# A nanobody against the SbsC C-terminal domain-containing S-layer protein

A threonine in a surface loop of the S-layer protein SbsC C-terminal domain-containing protein, flanked closely by a lysine and two aspartates, meets several side chains of a nanobody (VHH) at once. The structures and changes in binding described here all come from computation, and none has been measured.

Target sequence: MTSLTVTSVAGSTSGSTAITVEPGLSSGNSYKYKTAANPTMPSTGQECKTGYTAWKGTDDIAATAGQKIVVAEVDANNKCVGAGMTAVTVKE

Starting nanobody: QVQLVESGGALVQPGGSLRLSCAASGFTISNKLVRWYRQAPGKEREWVAGMGSRNGGISYEDSVKGRFTISRDDARNTVYLQMNSLKPEDTAVYYCNVVLPEQYWGQGTQVTVSS

Numbering runs sequentially along each chain and follows no antibody scheme. The threonine is the target's T58, contacted at the outset by the binder's L33, R35, W47 and S59. Nearby, the binder's R35 and D62 form salt bridges with the target's D60 and K56, respectively. Each mutant is compared with its parent, the best design up to that point.

## 1. G57Y

With G57Y in CDR2, predicted affinity rises far above the parent's. The binder's glycine hardly reaches target T58, whereas the tyrosine lies against target G24, L25, Y31, G57 and T58. The ring probably fills vacant space between two target loops, outweighing the loss of the binder's R35 salt bridge. This mutant becomes the parent.

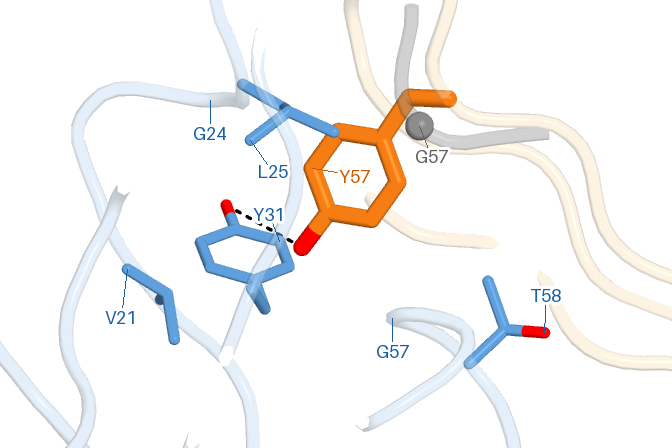
G57Y, with the old residue in gray, the new side chain in orange and target residues, including L25, Y31 and T58, in blue. Only one of the repeated predictions is pictured each time, with dashes for its possible hydrogen bonds; the discussion ignores those that don't recur across predictions.

## 2. P101T

P101T, in CDR3, brings no real departure from the parent in computed affinity. Proline and threonine both just graze target V9, so the position seems peripheral, although some hydrogen bonds rearrange elsewhere. Proline stays.

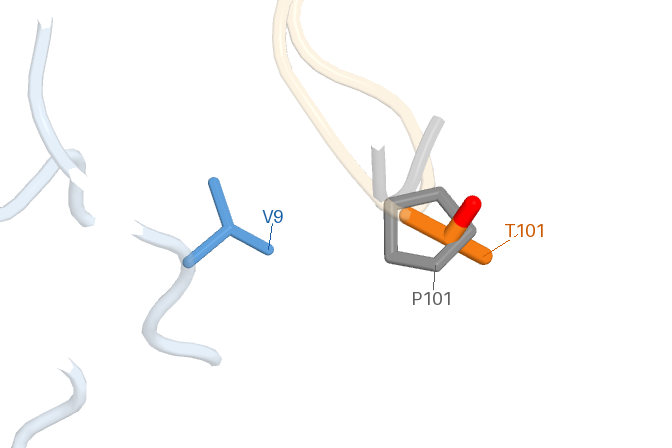
P101T beside target V9, with the old binder laid onto the new pose.

## 3. S59D

S59D, in CDR2, sends predicted binding sharply downward. The serine donates or accepts hydrogen bonds at target T58 and the K56 backbone, while aspartate only rests against K56. A carboxylate cannot stand in for a hydroxyl as a donor, and no salt bridge with the lysine appears in compensation.

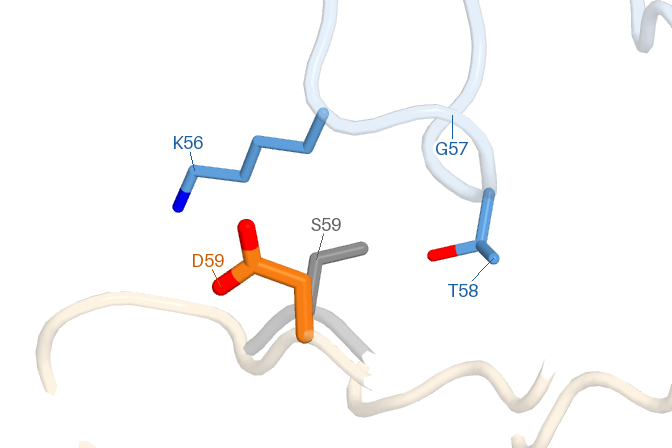
S59D with target K56, G57 and T58.

## 4. G50Y/G56P

The CDR2 mutant G50Y/G56P is expected to be a much weaker binder than the parent. No reliable pose emerges for it. In the parent, the binder's G50 backbone hydrogen-bonds to target T58, and its G56 makes no steady contact. Tyrosine may crowd that close approach, or proline may distort the loop; the two effects cannot be separated.

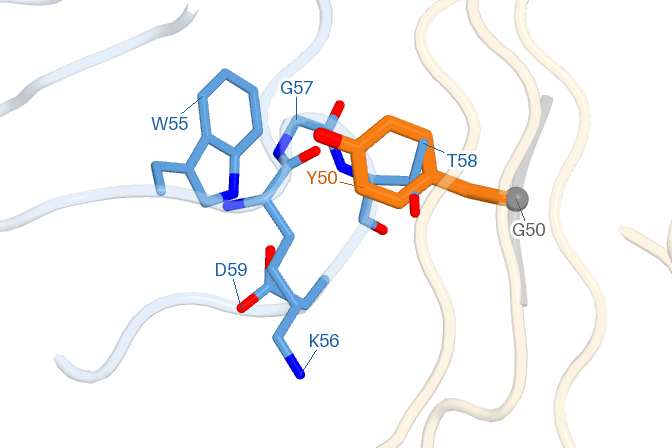
G50Y near target W55 through D59, with the mutant laid onto the parent's pose.

## 5. N31G/G52Q

The affinity of N31G/G52Q probably rises above the parent's. Position 31, in CDR1, only brushes target E22 before and after. In CDR2, Q52 replaces a glycine that has no steady contact, packing on target T20 and hydrogen-bonding to the backbone of target I19, V21 and G57. The binder's R35 also regains its salt bridge.

An amide bridging strand and loop is the likelier source of the gain, though neither change is tested alone. Both pass into the new parent.

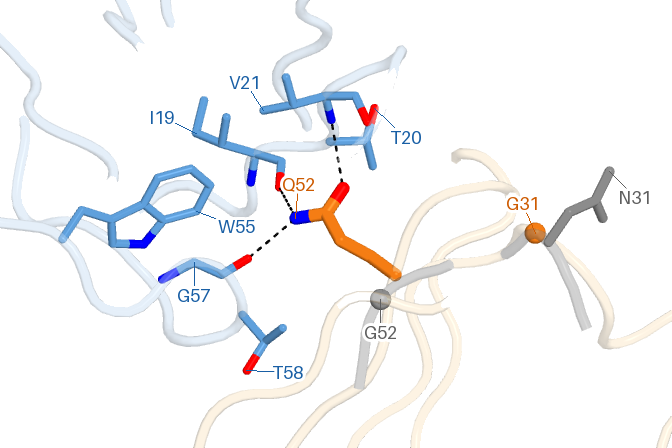
N31G/G52Q, with target residues including I19, T20, V21 and G57.

## 6. R35S/S53N

For R35S/S53N, the prediction is a steep decline from the parent. In CDR1, serine is too short to keep the arginine's salt bridge with target D60 or its hydrogen bond to the T58 backbone. In CDR2, N53 trades a bond to the target V21 backbone for packing on E22 and G24. This pair alone cannot apportion the loss.

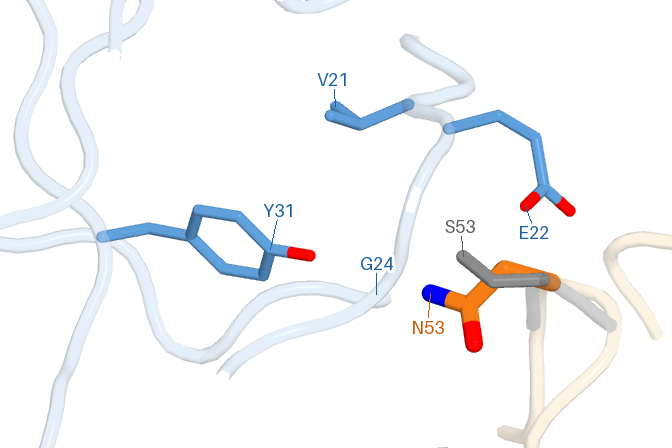
The S53N change with target V21, E22, G24 and Y31.

## 7. S53A

S53A moves computed binding in neither direction. Alanine gives up the hydrogen bond to the target V21 backbone and only skims V21, E22 and G24. The serine hydroxyl therefore seems to add little, despite its visible bond. The parent is retained.

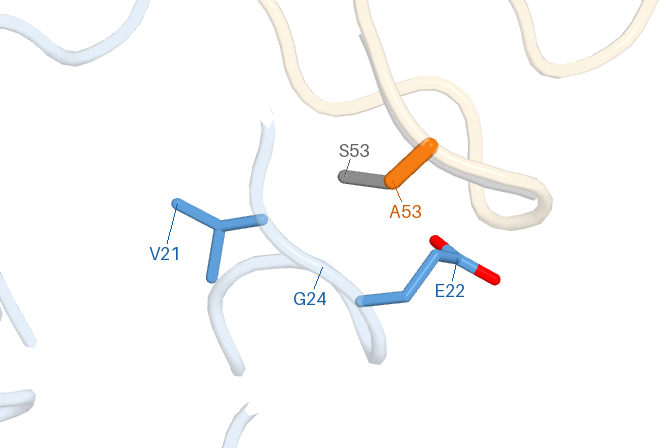
S53A with target V21, E22 and G24.

## 8. L33A/Y57F

L33A/Y57F is modelled as a far weaker binder than the parent. In CDR1, L33 covers target T20 and T58, but alanine scarcely reaches T20. The binder's F57 keeps contact with target L25 and K56, yet loses Y31, G57, T58 and the tyrosine's hydrogen bond to the K56 backbone. Both changes uncover T58, and either could be costly.

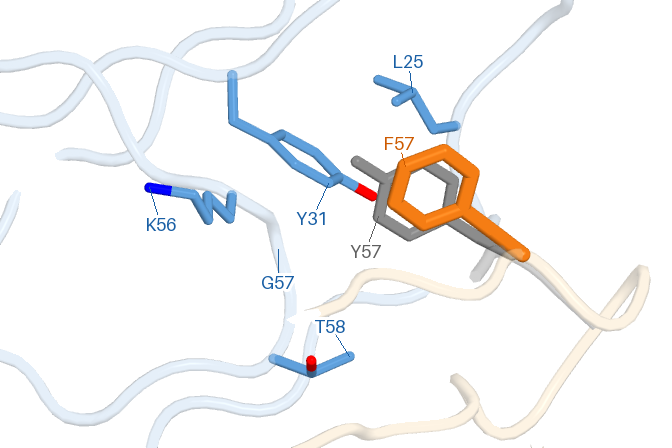
The Y57F change with target L25, Y31, K56, G57 and T58.

## 9. R54K/N55T

The affinity of the CDR2 mutant R54K/N55T probably sinks far below the parent's. Lysine still touches target E22, but without the salt bridge and backbone hydrogen bond of R54. Threonine lies along target E22, P23 and G24, losing the asparagine's bond to the L25 backbone. Preserving charge and polarity evidently need not preserve geometry, though the share of each change is unknown.

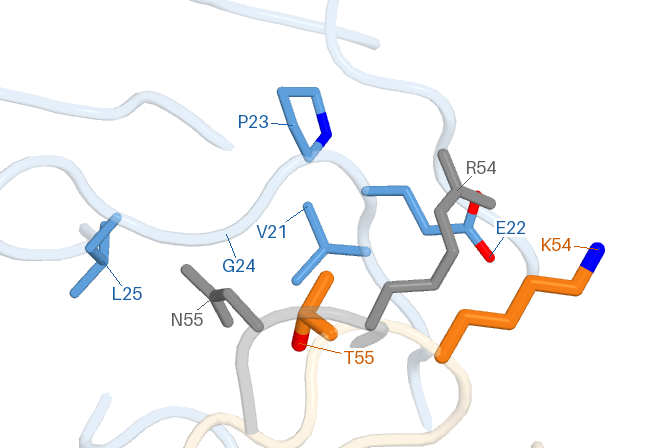
R54K/N55T with target V21 through L25.

## 10. R35L

R35L alone produces a large decline in predicted affinity. Leucine packs on target T58 but can neither bond to its backbone nor pair with D60, and several CDR2 contacts disappear too. Hydrophobic contact seems a poor substitute for the arginine's polar reach.

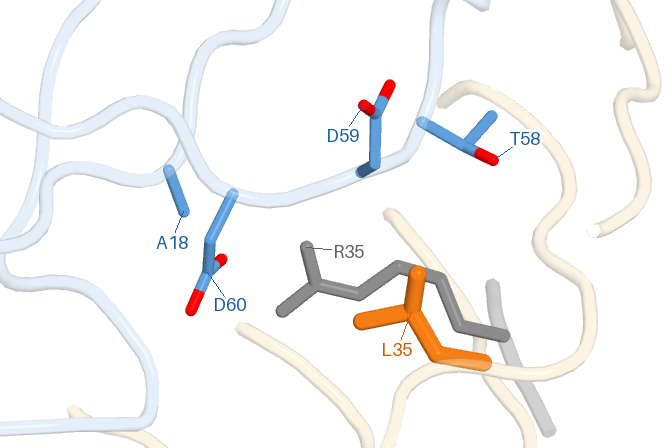
R35L with target A18, T58, D59 and D60.

## 11. S53N

S53N on its own leaves the direction of predicted binding flat. Asparagine exchanges the bond to the target V21 backbone for one to Y31, and packs on E22 and G24. Serine stays in the parent, and the loss in mutant 6 now points to R35S.

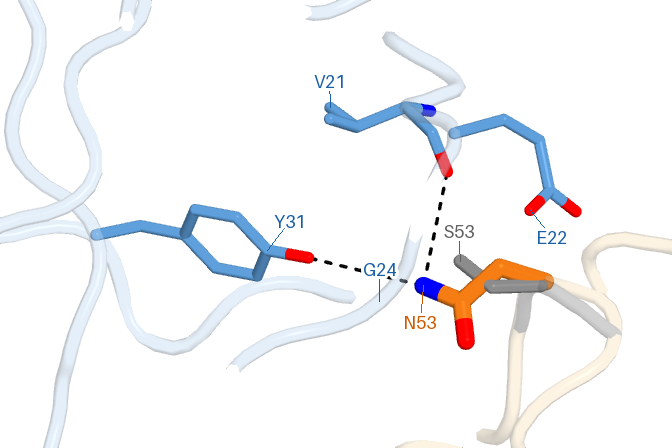
S53N with target V21, E22, G24 and Y31.

## 12. Y57H

The Y57H mutant is expected to bind about as well as the parent. Histidine touches less of the target, but keeps the packing on L25 and G57 and the hydrogen bond to the K56 backbone. A ring that can donate a hydrogen bond may be sufficient here. Tyrosine is kept.

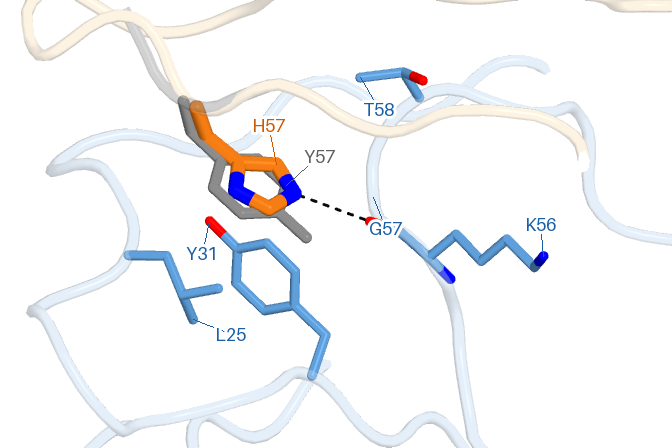
Y57H with target L25, Y31, K56, G57 and T58.

## 13. S53D

With S53D, affinity probably falls far below the parent's. Aspartate makes no steady contact, and the binder's Q52, R54 and N55 lose hydrogen bonds to target V21, E22 and L25, respectively. Since alanine and the similarly sized asparagine are tolerated, the likely cause is negative charge close to target E22 and backbone carbonyls.

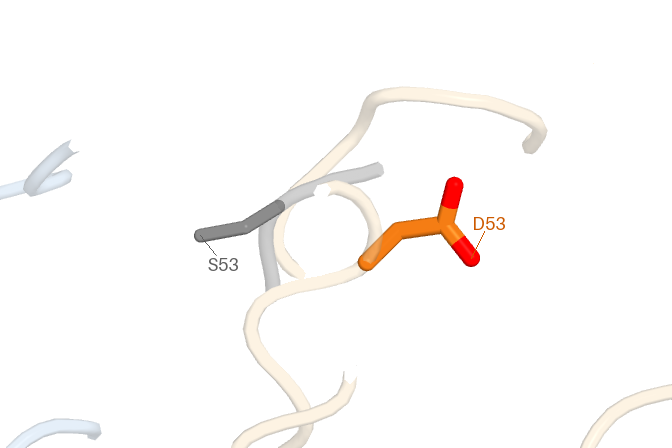
S53D, with the old binder laid onto the new pose and no target residue close enough to draw.

## 14. S53T

S53T registers a clear decline in computed affinity. Threonine loses the serine's hold on target V21, the binder's R54 loses its backbone bond to E22, and N55 swings from target L25 toward V21 and E22. Branching next to the backbone, absent from serine, alanine and asparagine, may disturb the shape of CDR2.

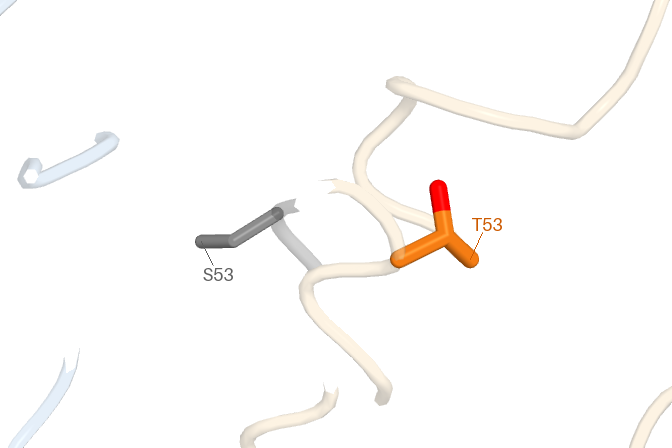
S53T, with the old binder laid onto the new pose and no target residue within drawing range.

## 15. N55H

For N55H, the predicted shift in binding is strongly downward. Histidine hydrogen-bonds to target E22 and packs on P23, abandoning the asparagine's contacts with G24 and the L25 backbone. The binder's R54 also loses its salt bridge to E22. As in mutant 9, weaker predicted binding accompanies the loss of the L25 bond, suggesting that this bond helps seat the loop.

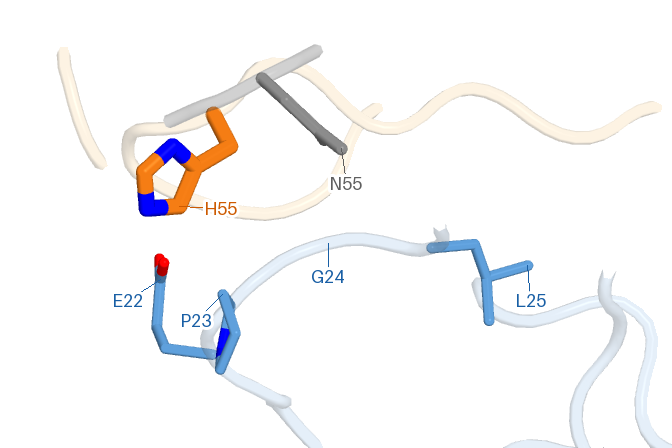
N55H with target E22, P23, G24 and L25.

## 16. V99D/P101I

The CDR3 mutant V99D/P101I is predicted to bind much more weakly than the parent. V99 lightly touches target V9, A18 and T20, and aspartate grazes only T20. I101 loses the proline's faint contact with V9. These small differences hardly explain the result. A charge beside a nonpolar patch or an altered loop shape may be responsible, and the binder's Q52 and S53 also lose bonds to the target strand.

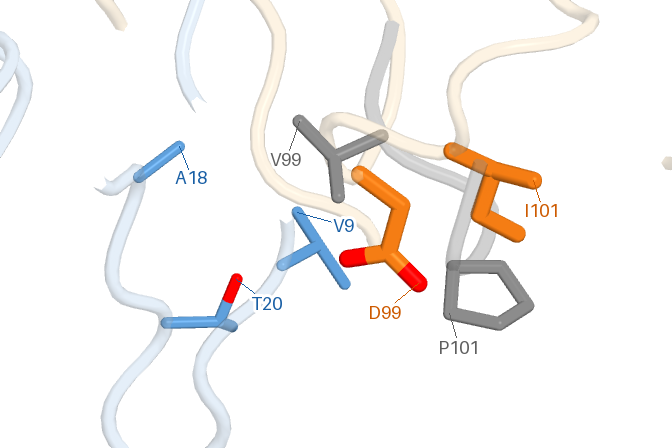
V99D/P101I with target V9, A18 and T20.

## 17. Q103I

With Q103I in CDR3, affinity probably climbs above the parent's. Isoleucine surrenders a hydrogen bond to the target A10 backbone and packs on G11 and S12, while the binder's V99 settles against target A18. Nonpolar packing seems worth more here than a hydrogen bond that water could also supply. This mutant becomes the parent.

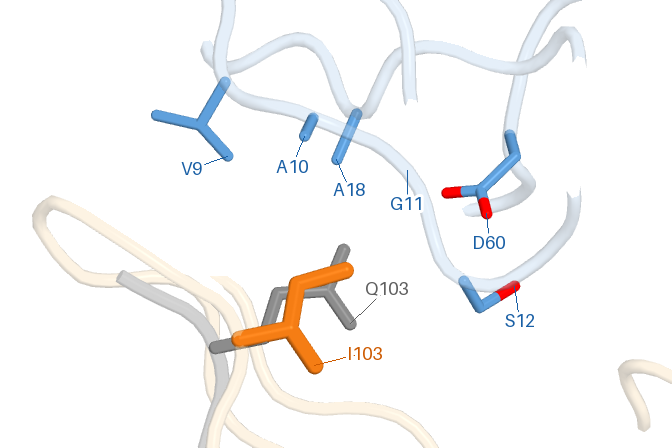
Q103I with target residues including A10, G11, S12 and A18.

## 18. S53N/S59Y

S53N/S59Y shows a large decline from the parent in modelled affinity. N53 bonds to the target V21 backbone and Y31, and packs on G24. Y59 touches target K56 but loses the serine's hydrogen bonds to K56 and T58; the binder's G50 bond and D62 salt bridge go as well. Because S53N is neutral in the previous parent, the bulky tyrosine is the probable cause.

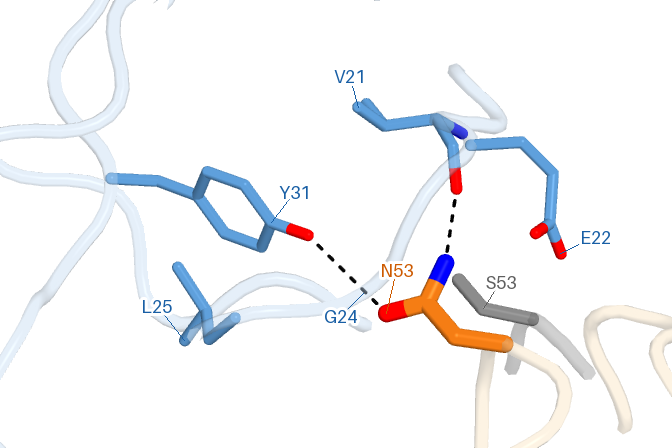
The S53N change with target V21, E22, G24, L25 and Y31.

## 19. R35Q/S53T

R35Q/S53T is computed to be a far weaker binder than the parent. Glutamine hydrogen-bonds to target S12, D60 and the T58 backbone, but cannot form the arginine's salt bridge. T53 again loses the bond to target V21 and makes no steady contact. S53T is already unfavorable alone in the previous parent, so the lost charge may add to the damage without accounting for all of it.

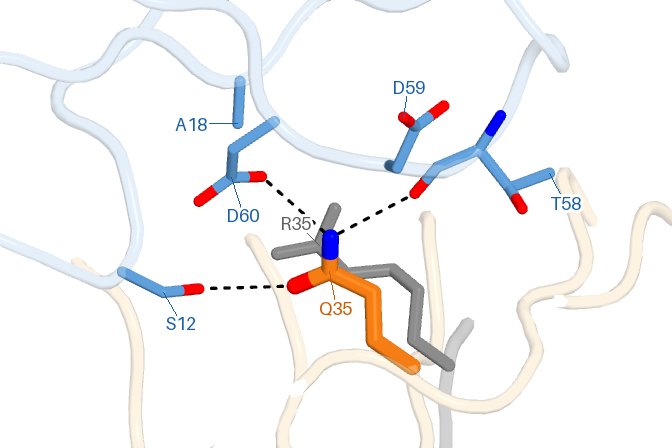
The R35Q change with target S12, A18, T58, D59 and D60.

## What the target asks of a binder

The best design is mutant 17, which carries N31G, G52Q, G57Y and Q103I. Its interface is modelled with confidence, and its predicted binding is far stronger than that of the starting nanobody.

Final sequence: QVQLVESGGALVQPGGSLRLSCAASGFTISGKLVRWYRQAPGKEREWVAGMQSRNGYISYEDSVKGRFTISRDDARNTVYLQMNSLKPEDTAVYYCNVVLPEIYWGQGTQVTVSS

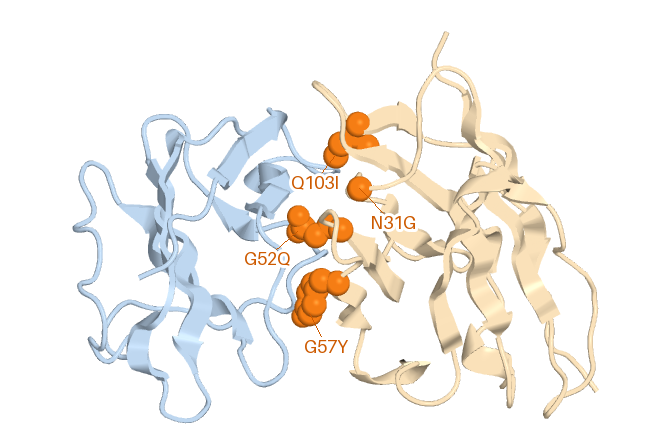
The final complex, with the target in pale blue, the binder in pale orange and side chains that differ from the start as orange spheres.

Around target K56 to D60, the predictions favor arginine at binder position 35, a small hydroxyl at 59 and a polar ring, tyrosine or histidine, at 57. The binder's L33, W47, G50 and D62 complete this part of the interface, although none is tested alone.

Along target I19 to L25, they favor CDR2 side chains that reach exposed backbone: asparagine at 55 and, on the evidence of a paired change, glutamine at 52. R54 lies against target E22, and position 53 accepts serine, alanine or asparagine. At the edge formed by target G11, S12 and A18, the preference is for nonpolar packing by the binder's I103 and V99.

The predictions argue against aspartate at binder positions 53 and 59, threonine at 53, histidine at 55 and replacing R35. Paired changes also caution against bulk at 50 or 59, proline at 56, trimming L33 and a negative charge at 99.